# Substitutions in a minibinder against translation initiation factor IF-3

The target is translation initiation factor IF-3 from unclassified Candidatus Gracilibacteria: MILKEKKKLLNDEIRATKVQLISEDGENLGNMSLDEARSKANSLGLDMMEIGRKDDLSIVKLLDYGKFLYKQKKQDQKNKQKGKAPDLKTIRITFKIGEHDLEIRKNQAEKFAKGGHPLKITLMLRGRENQYENIAKEKMDSFITRIEEFYKLDGAVKKTGNTFTAMLKPNK

The starting binder is: HYSADELLDRADFKLSDLKNKYGGNDEAPVALDFLFRWIAAQKDPDEIKYYANILISILDEYLQ

A model of the two together, with the target as the first chain:
Amino acid sequence: MILKEKKKLLNDEIRATKVQLISEDGENLGNMSLDEARSKANSLGLDMMEIGRKDDLSIVKLLDYGKFLYKQKKQDQKNKQKGKAPDLKTIRITFKIGEHDLEIRKNQAEKFAKGGHPLKITLMLRGRENQYENIAKEKMDSFITRIEEFYKLDGAVKKTGNTFTAMLKPNK
Amino acid sequence: HYSADELLDRADFKLSDLKNKYGGNDEAPVALDFLFRWIAAQKDPDEIKYYANILISILDEYLQ
């Protein structure tokens, strides 16, 4: 068992010089000292949970830990009850993706569709690629067509910032 | 040495794997996705490289 259940470090258990603080809603609140992060958590009435760390920087999320445990317990009960409930899967493609990698992604999509999983496809544009939005949209549409045996687009392809996103449902 | 774009691609791919492993609504995949988007929005390639390497290290620990 490679991935073991790891306890997250909370509040006073966190040991770091610097913290990248993420709000309860997911907004990055910036880089600050551990004491500054603790002060923000206290002012909001929230706990700090360490998501991960590297060197002396800790990635910390603000949340109500009691509410988090209750939500996690409820989700665990649903998972046991459903047994085979499909969760959302994600497939990423890139602006420079080649034919070989497209075929790999198609095979992943087929596997996910057989499991009944809804699918999210993303294509993020970076740097000069942002000048070629029309080409990127064509690549997204082309990949959706490539997997049309397994998936049907649910709604429209959307662009938020520099990322195209599509939600798809498996075919029956 | 990887460019900023290459590190973002690696992080994005690993983040996709994490979401598939833990589900998209788990607190860690959600928080790390927000961090990734913030990193990708930076304009300084050296800042992108710095934070992307940190994110990759964290993602690798989750994916072990």

However plausible they look, the structures and binding effects described here are computed predictions, not measurements.

1. What happens when Y51G and I58M are made together in helix 3 of the starting binder? This first parent sequence has no reliable pose on the target, so neither old residue has contacts to report. The mutant is predicted to bind worse and is set aside. Its pose is also uncertain, so contacts offer no explanation, though glycine may destabilize the helix.

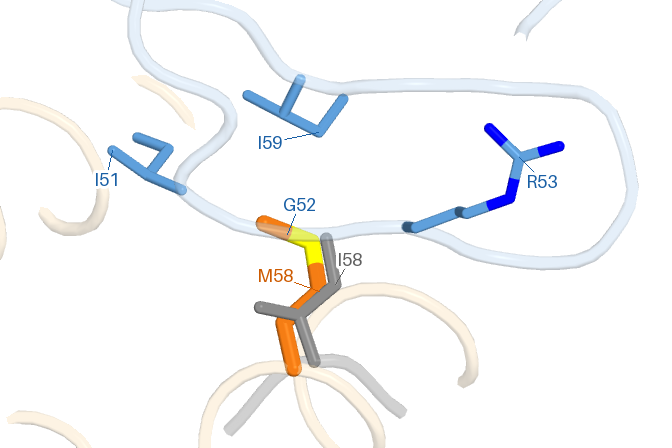
I58M near target I51, G52, R53 and I59, with the old side chain gray, the new one orange and target residues blue. The close-ups each come from a single predicted structure, whose polar contacts are dashed; the description keeps to bonds found in a majority of the models.

2. How does the binder fare with D12Q in helix 1 and I58L in helix 3? The pair is predicted to impair binding, and the parent sequence stays. One substitution removes a negative charge and the other reshapes a hydrophobic side chain, but without a dependable pose their roles are unclear.

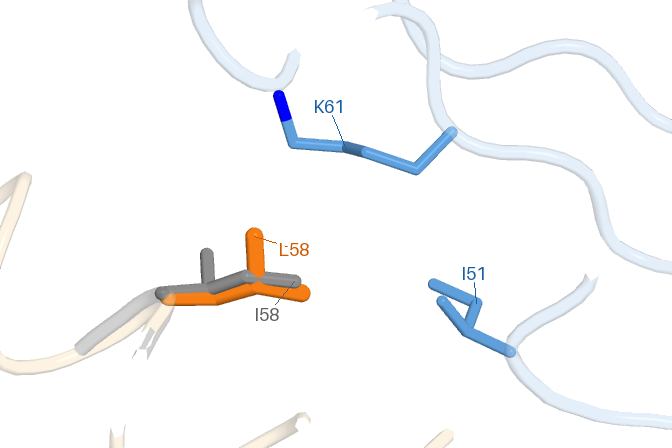
I58L with target I51 and K61, the parent overlaid on the mutant's pose.

3. What if D12F adds an aromatic ring to helix 1 while Y51T removes one from helix 3? This mutant is predicted to bind worse and is dropped. Its placement remains unresolved, leaving no contacts to account for the result.

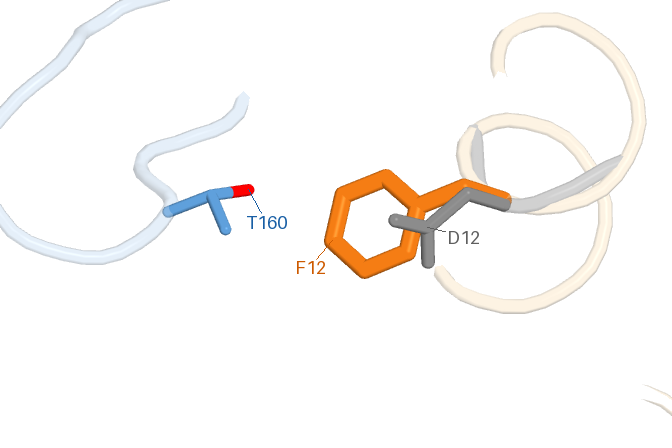
D12F with target T160, the parent overlaid on the mutant's pose.

4. What follows from F34T and W38S, which exchange two aromatic residues in helix 2 for small polar ones? Together they are predicted to impair binding, and neither is kept. No trustworthy pose emerges, and the two effects cannot be separated.

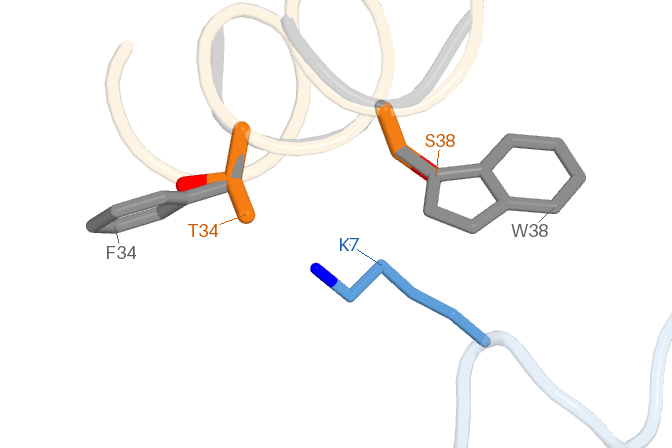
W38S and F34T with target K7, the parent overlaid on the mutant's pose.

5. What does F34S do alone, with the binder's W38 left in place? It is predicted to improve binding greatly, and the mutant becomes the parent sequence. The binder now takes a defined pose, in which S34 rests against target I22 and hydrogen bonds to the backbone of target loop residues G26 and N28. A small hydroxyl-bearing side chain probably lets helix 2 approach a loop that phenylalanine would crowd. The similar threonine in mutant 4 may have fitted less well, or its effect may have been masked by W38S.

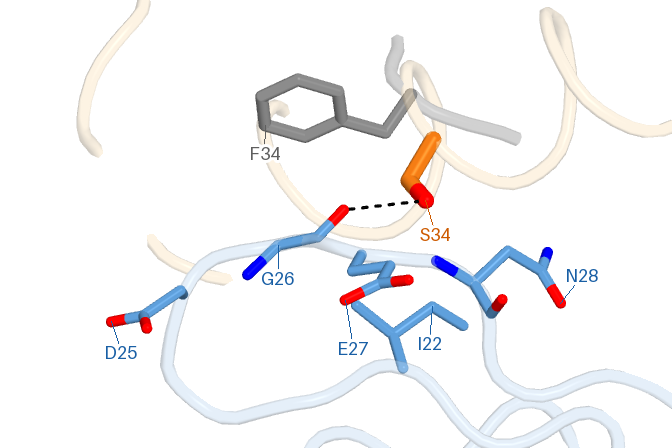
F34S with target I22, G26 and N28.

6. What is the effect of G24E with L35F? The binder's G24 lies in a loop with no lasting target contact, while L35 in helix 2 meets target Q20 and I59. The mutant is predicted to bind better, and both substitutions are carried forward. E24 forms a salt bridge with target K120, and F35 keeps the leucine's partners. Elsewhere, binder Y22 and L32 gain contact with target E5 and I59 respectively, while binder F13 leaves target R92. The new charge pair, fuller packing by the ring, or both could be responsible.

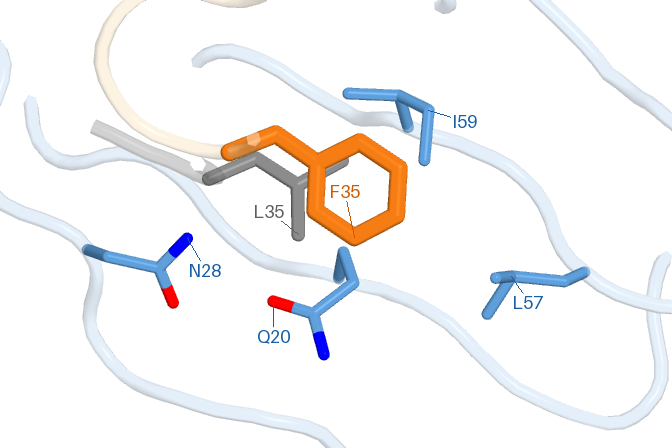
L35F with target Q20, N28, L57 and I59.

7. How do D12S and L32K affect the complex? Binder D12 lies against target R92 and forms a salt bridge with it, and L32 in helix 2 contacts target I51 and I59. The pair is predicted to impair binding severely and is discarded. The binder can no longer be placed reliably, plausibly because a charge pair is lost just as a lysine is pushed against two hydrophobic side chains.

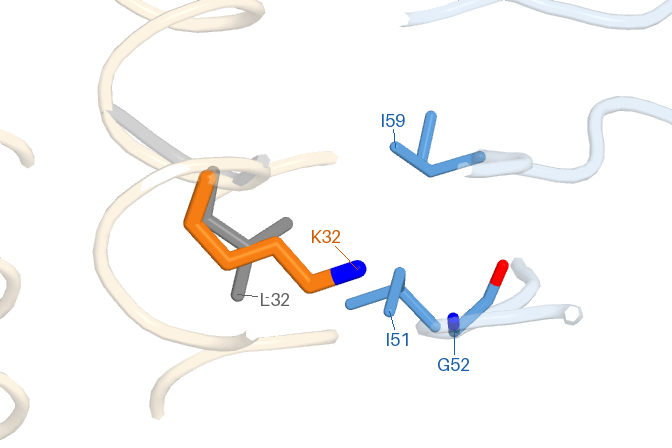
L32K overlaid on the parent's pose, with target I51, G52 and I59.

8. What about the more conservative D12E and F13M? In the parent sequence, these helix 1 neighbors contact target R92 and R105 respectively. The mutant is predicted to bind worse and is not kept. E12 retains the bridge to target R92, adds one to R126 and touches T94, while M13 lies against target I97, D101 and R105. These added contacts do not explain the decline, although binder Y22 does lose target E5.

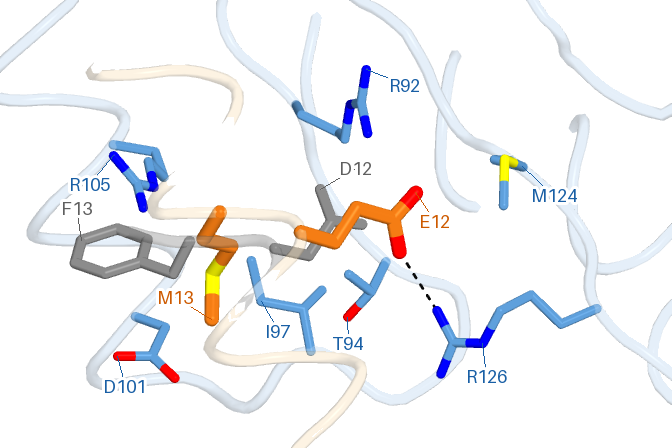
F13M and D12E with target R92, T94, I97, D101, R105 and R126.

9. What results from combining D12Y with W38L? Binder D12 pairs with target R92, and W38 in helix 2 covers target Q20 and N28. The combination is predicted to bind far worse, so the parent sequence stands. Y12 contacts target R92, T94 and M124 and hydrogen bonds to T122 and the M124 backbone, but the salt bridge is gone. L38 reaches only target N28. Losing the charge, the broad tryptophan ring, or both apparently outweighs the new contacts along helix 1.

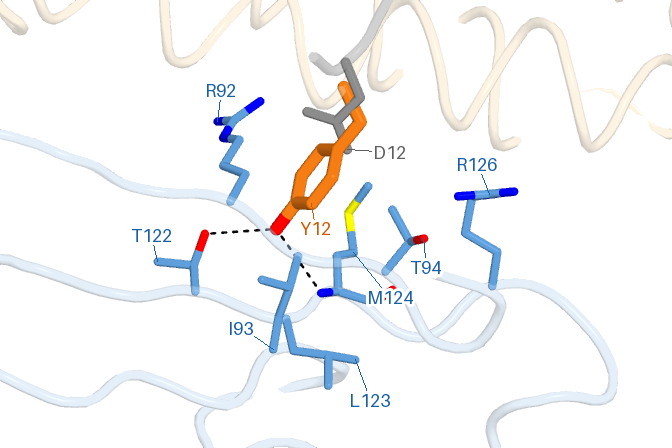
D12Y with target R92, T94, T122 and M124.

10. How does helix 3 respond to I54R and I58R? Binder I54 sits against target K54 and L57, and I58 against target G52, R53 and I59. The arginines are predicted to impair binding sharply and are not adopted. No clear pose remains. Long cationic side chains probably suit neither the hydrophobic parts of these target strands nor their basic R53 and K54.

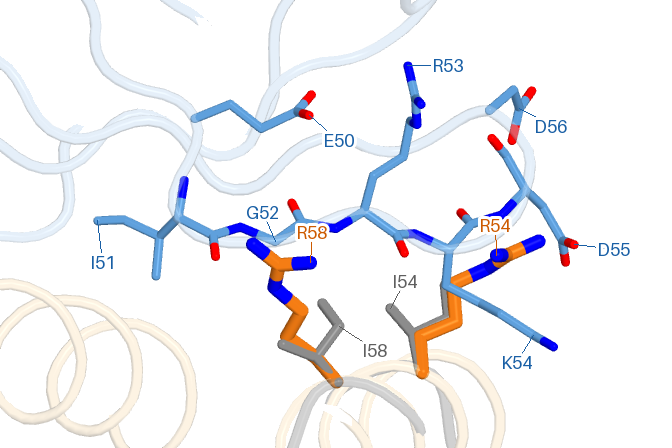
I58R and I54R overlaid on the parent's pose, with target G52, R53 and K54.

11. What do F35D and I58W do together? Both old residues touch target I59, with F35 also meeting target Q20 and I58 meeting target G52 and R53. The mutant is predicted to bind much worse and is dropped. Its pose is undefined. Burying an aspartate could be costly and tryptophan could overfill the space, but neither is tested alone.

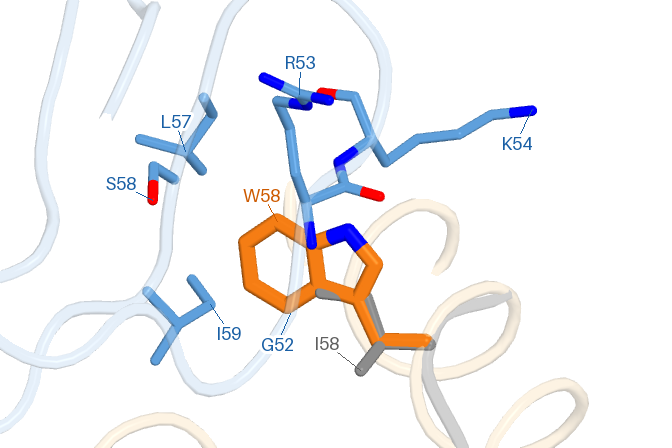
I58W overlaid on the parent's pose, with target G52, R53 and I59.

12. What if D12E is paired with A28D? Binder D12 bridges to target R92, while A28 in helix 2 only grazes target I51. Predicted binding is about the same, and the parent sequence is retained. E12 pairs with target R92 and R126, and D28 pairs with target K8 while resting on I51. Losses elsewhere, including binder E27's contact with target M49, may offset these gains.

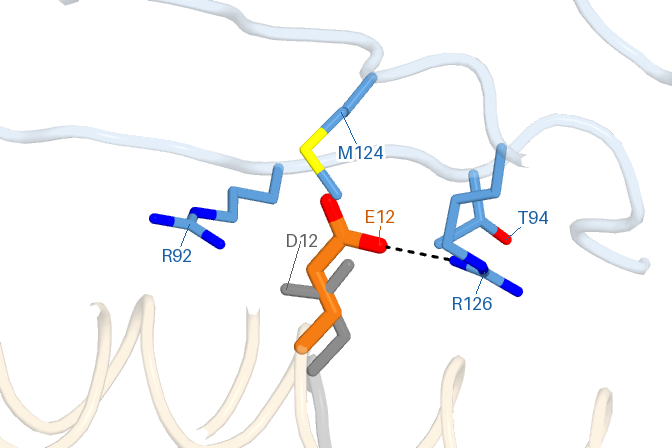
D12E with target R92, T94, M124 and R126.

13. What comes of moving a negative charge along helix 1 with D12Q and N20D? Binder D12 pairs with target R92. Binder N20 nestles against target K89, T90 and F112, with hydrogen bonds to K89 and the T90 backbone. The substitutions are predicted to impair binding greatly and are left behind. The pose shifts: D20 takes over target R92, Q12 merely brushes target T94 and R126, and binder L8 and D9 lose their packing. The relocated charge may pull the helix out of register, and aspartate cannot donate a side-chain hydrogen bond as asparagine does.

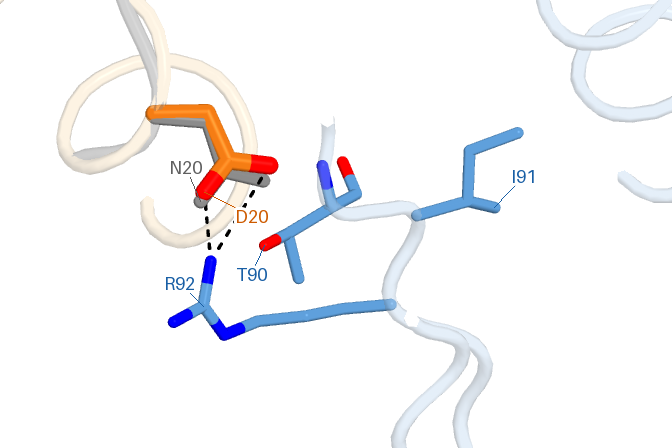
N20D with target T90, I91 and R92, the parent overlaid on the mutant's pose.

14. What does S57K do by itself? Binder S57, in helix 3, lies against target K54. This mutant is predicted to bind far worse, leaving the parent sequence unchanged. It has no settled pose. Repulsion between the two lysines is a likely cause, though added bulk could also matter.

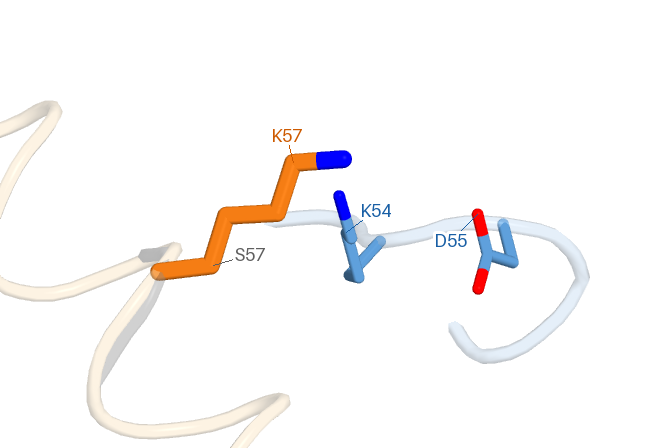
S57K overlaid on the parent's pose, with target K54 and D55.

15. How does A31W change matters? Binder A31, in helix 2, sits among target I22, I51 and K61. Tryptophan is predicted to impair binding severely and is rejected. The complex loses its defined arrangement, suggesting that the space around the alanine's methyl group is too tight for an indole ring.

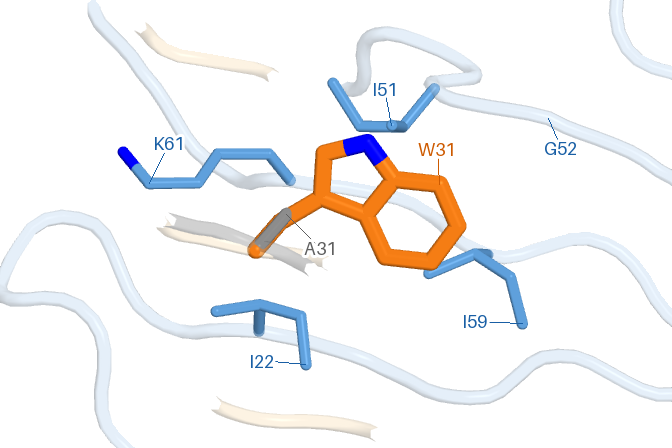
A31W overlaid on the parent's pose, with target I22, I51 and K61.

16. What happens with K19E and Y62H? K19 in helix 1 scarcely reaches target T90, while Y62 in helix 3 leans on target I51 and hydrogen bonds to its backbone. The mutant is predicted to bind far better and becomes the parent sequence. E19 hydrogen bonds to target T90 and forms a salt bridge with R92, and H62 keeps the backbone bond without the packing. Binder S16 also gains hydrogen bonds to the target backbone at T90 and R92, and binder R37 gains one to target N162. Reversing the charge beside an arginine is an attractive explanation, but Y62H may contribute too.

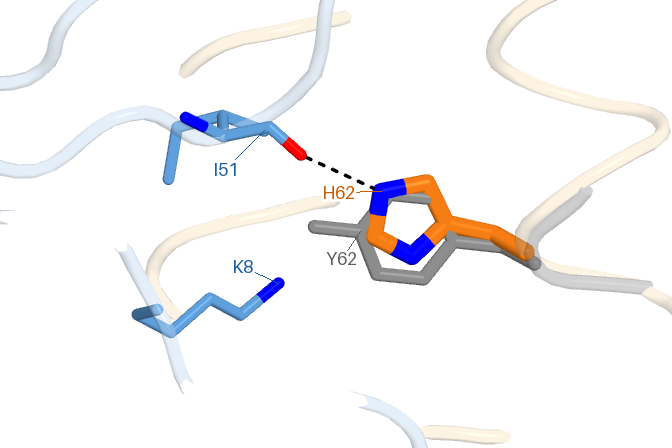
Y62H with target K8 and I51.

17. What does A28D do alone in this parent sequence, where A28 still only skims target I51? It is predicted to leave binding essentially unchanged and is not kept. D28 again pairs with target K8 and contacts I51, perhaps gaining only enough to repay the cost of shedding water. This suggests that D12E was also roughly neutral in mutant 12, and hence that F13M may have been the liability in mutant 8.

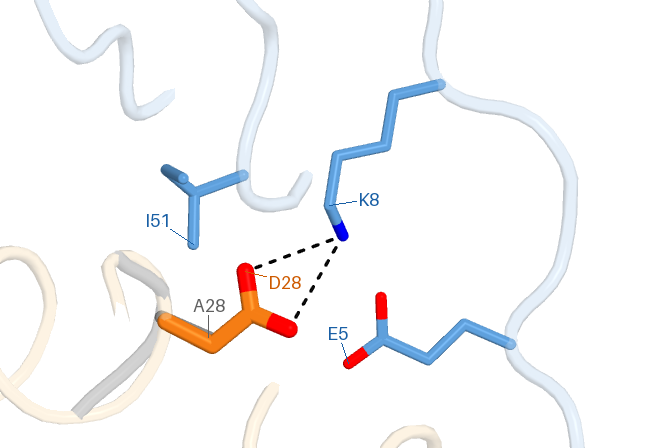
A28D with target E5, K8 and I51.

The best design is mutant 16, which carries K19E, G24E, F34S, L35F and Y62H and is predicted to bind far better than the start: HYSADELLDRADFKLSDLENKYGENDEAPVALDSFFRWIAAQKDPDEIKYYANILISILDEHLQ

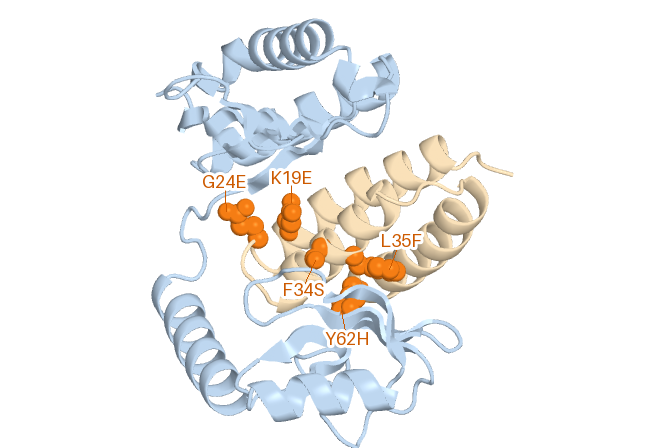
The final complex, with the target pale blue, the binder pale orange and side chains that differ from the start as orange spheres.

Along helix 1, the predictions favor acidic side chains facing the target's basic ones. Binder D12 and E19, joined by D33 from helix 2, pair with target R92. Binder D5 and D9 pair with target R126, D17 with target R105, and the loop residue E24 with target K120. Binder S16 and N20 supply hydrogen bonds to the target backbone, while F13 provides aromatic packing.

In helix 2, the predictions favor small residues where the binder approaches target I22: alanine at 31 and serine at 34, the latter being the only substitution with a large gain on its own. Binder L32 and F35, with I54 and I58 from helix 3, lay hydrophobic side chains over the target strands around I51, L57 and I59. Binder W38 covers target Q20 and N28, and H62 hydrogen bonds to the target's I51 backbone.

The predictions disfavor bulky rings at binder positions 31 and 34 and lysine at 57. Judging from paired substitutions, they also disfavor charges at 32, 35, 54 or 58, removing the acid at 12, and shrinking W38. An extra salt bridge, such as the one from position 28, does not by itself ensure better predicted binding.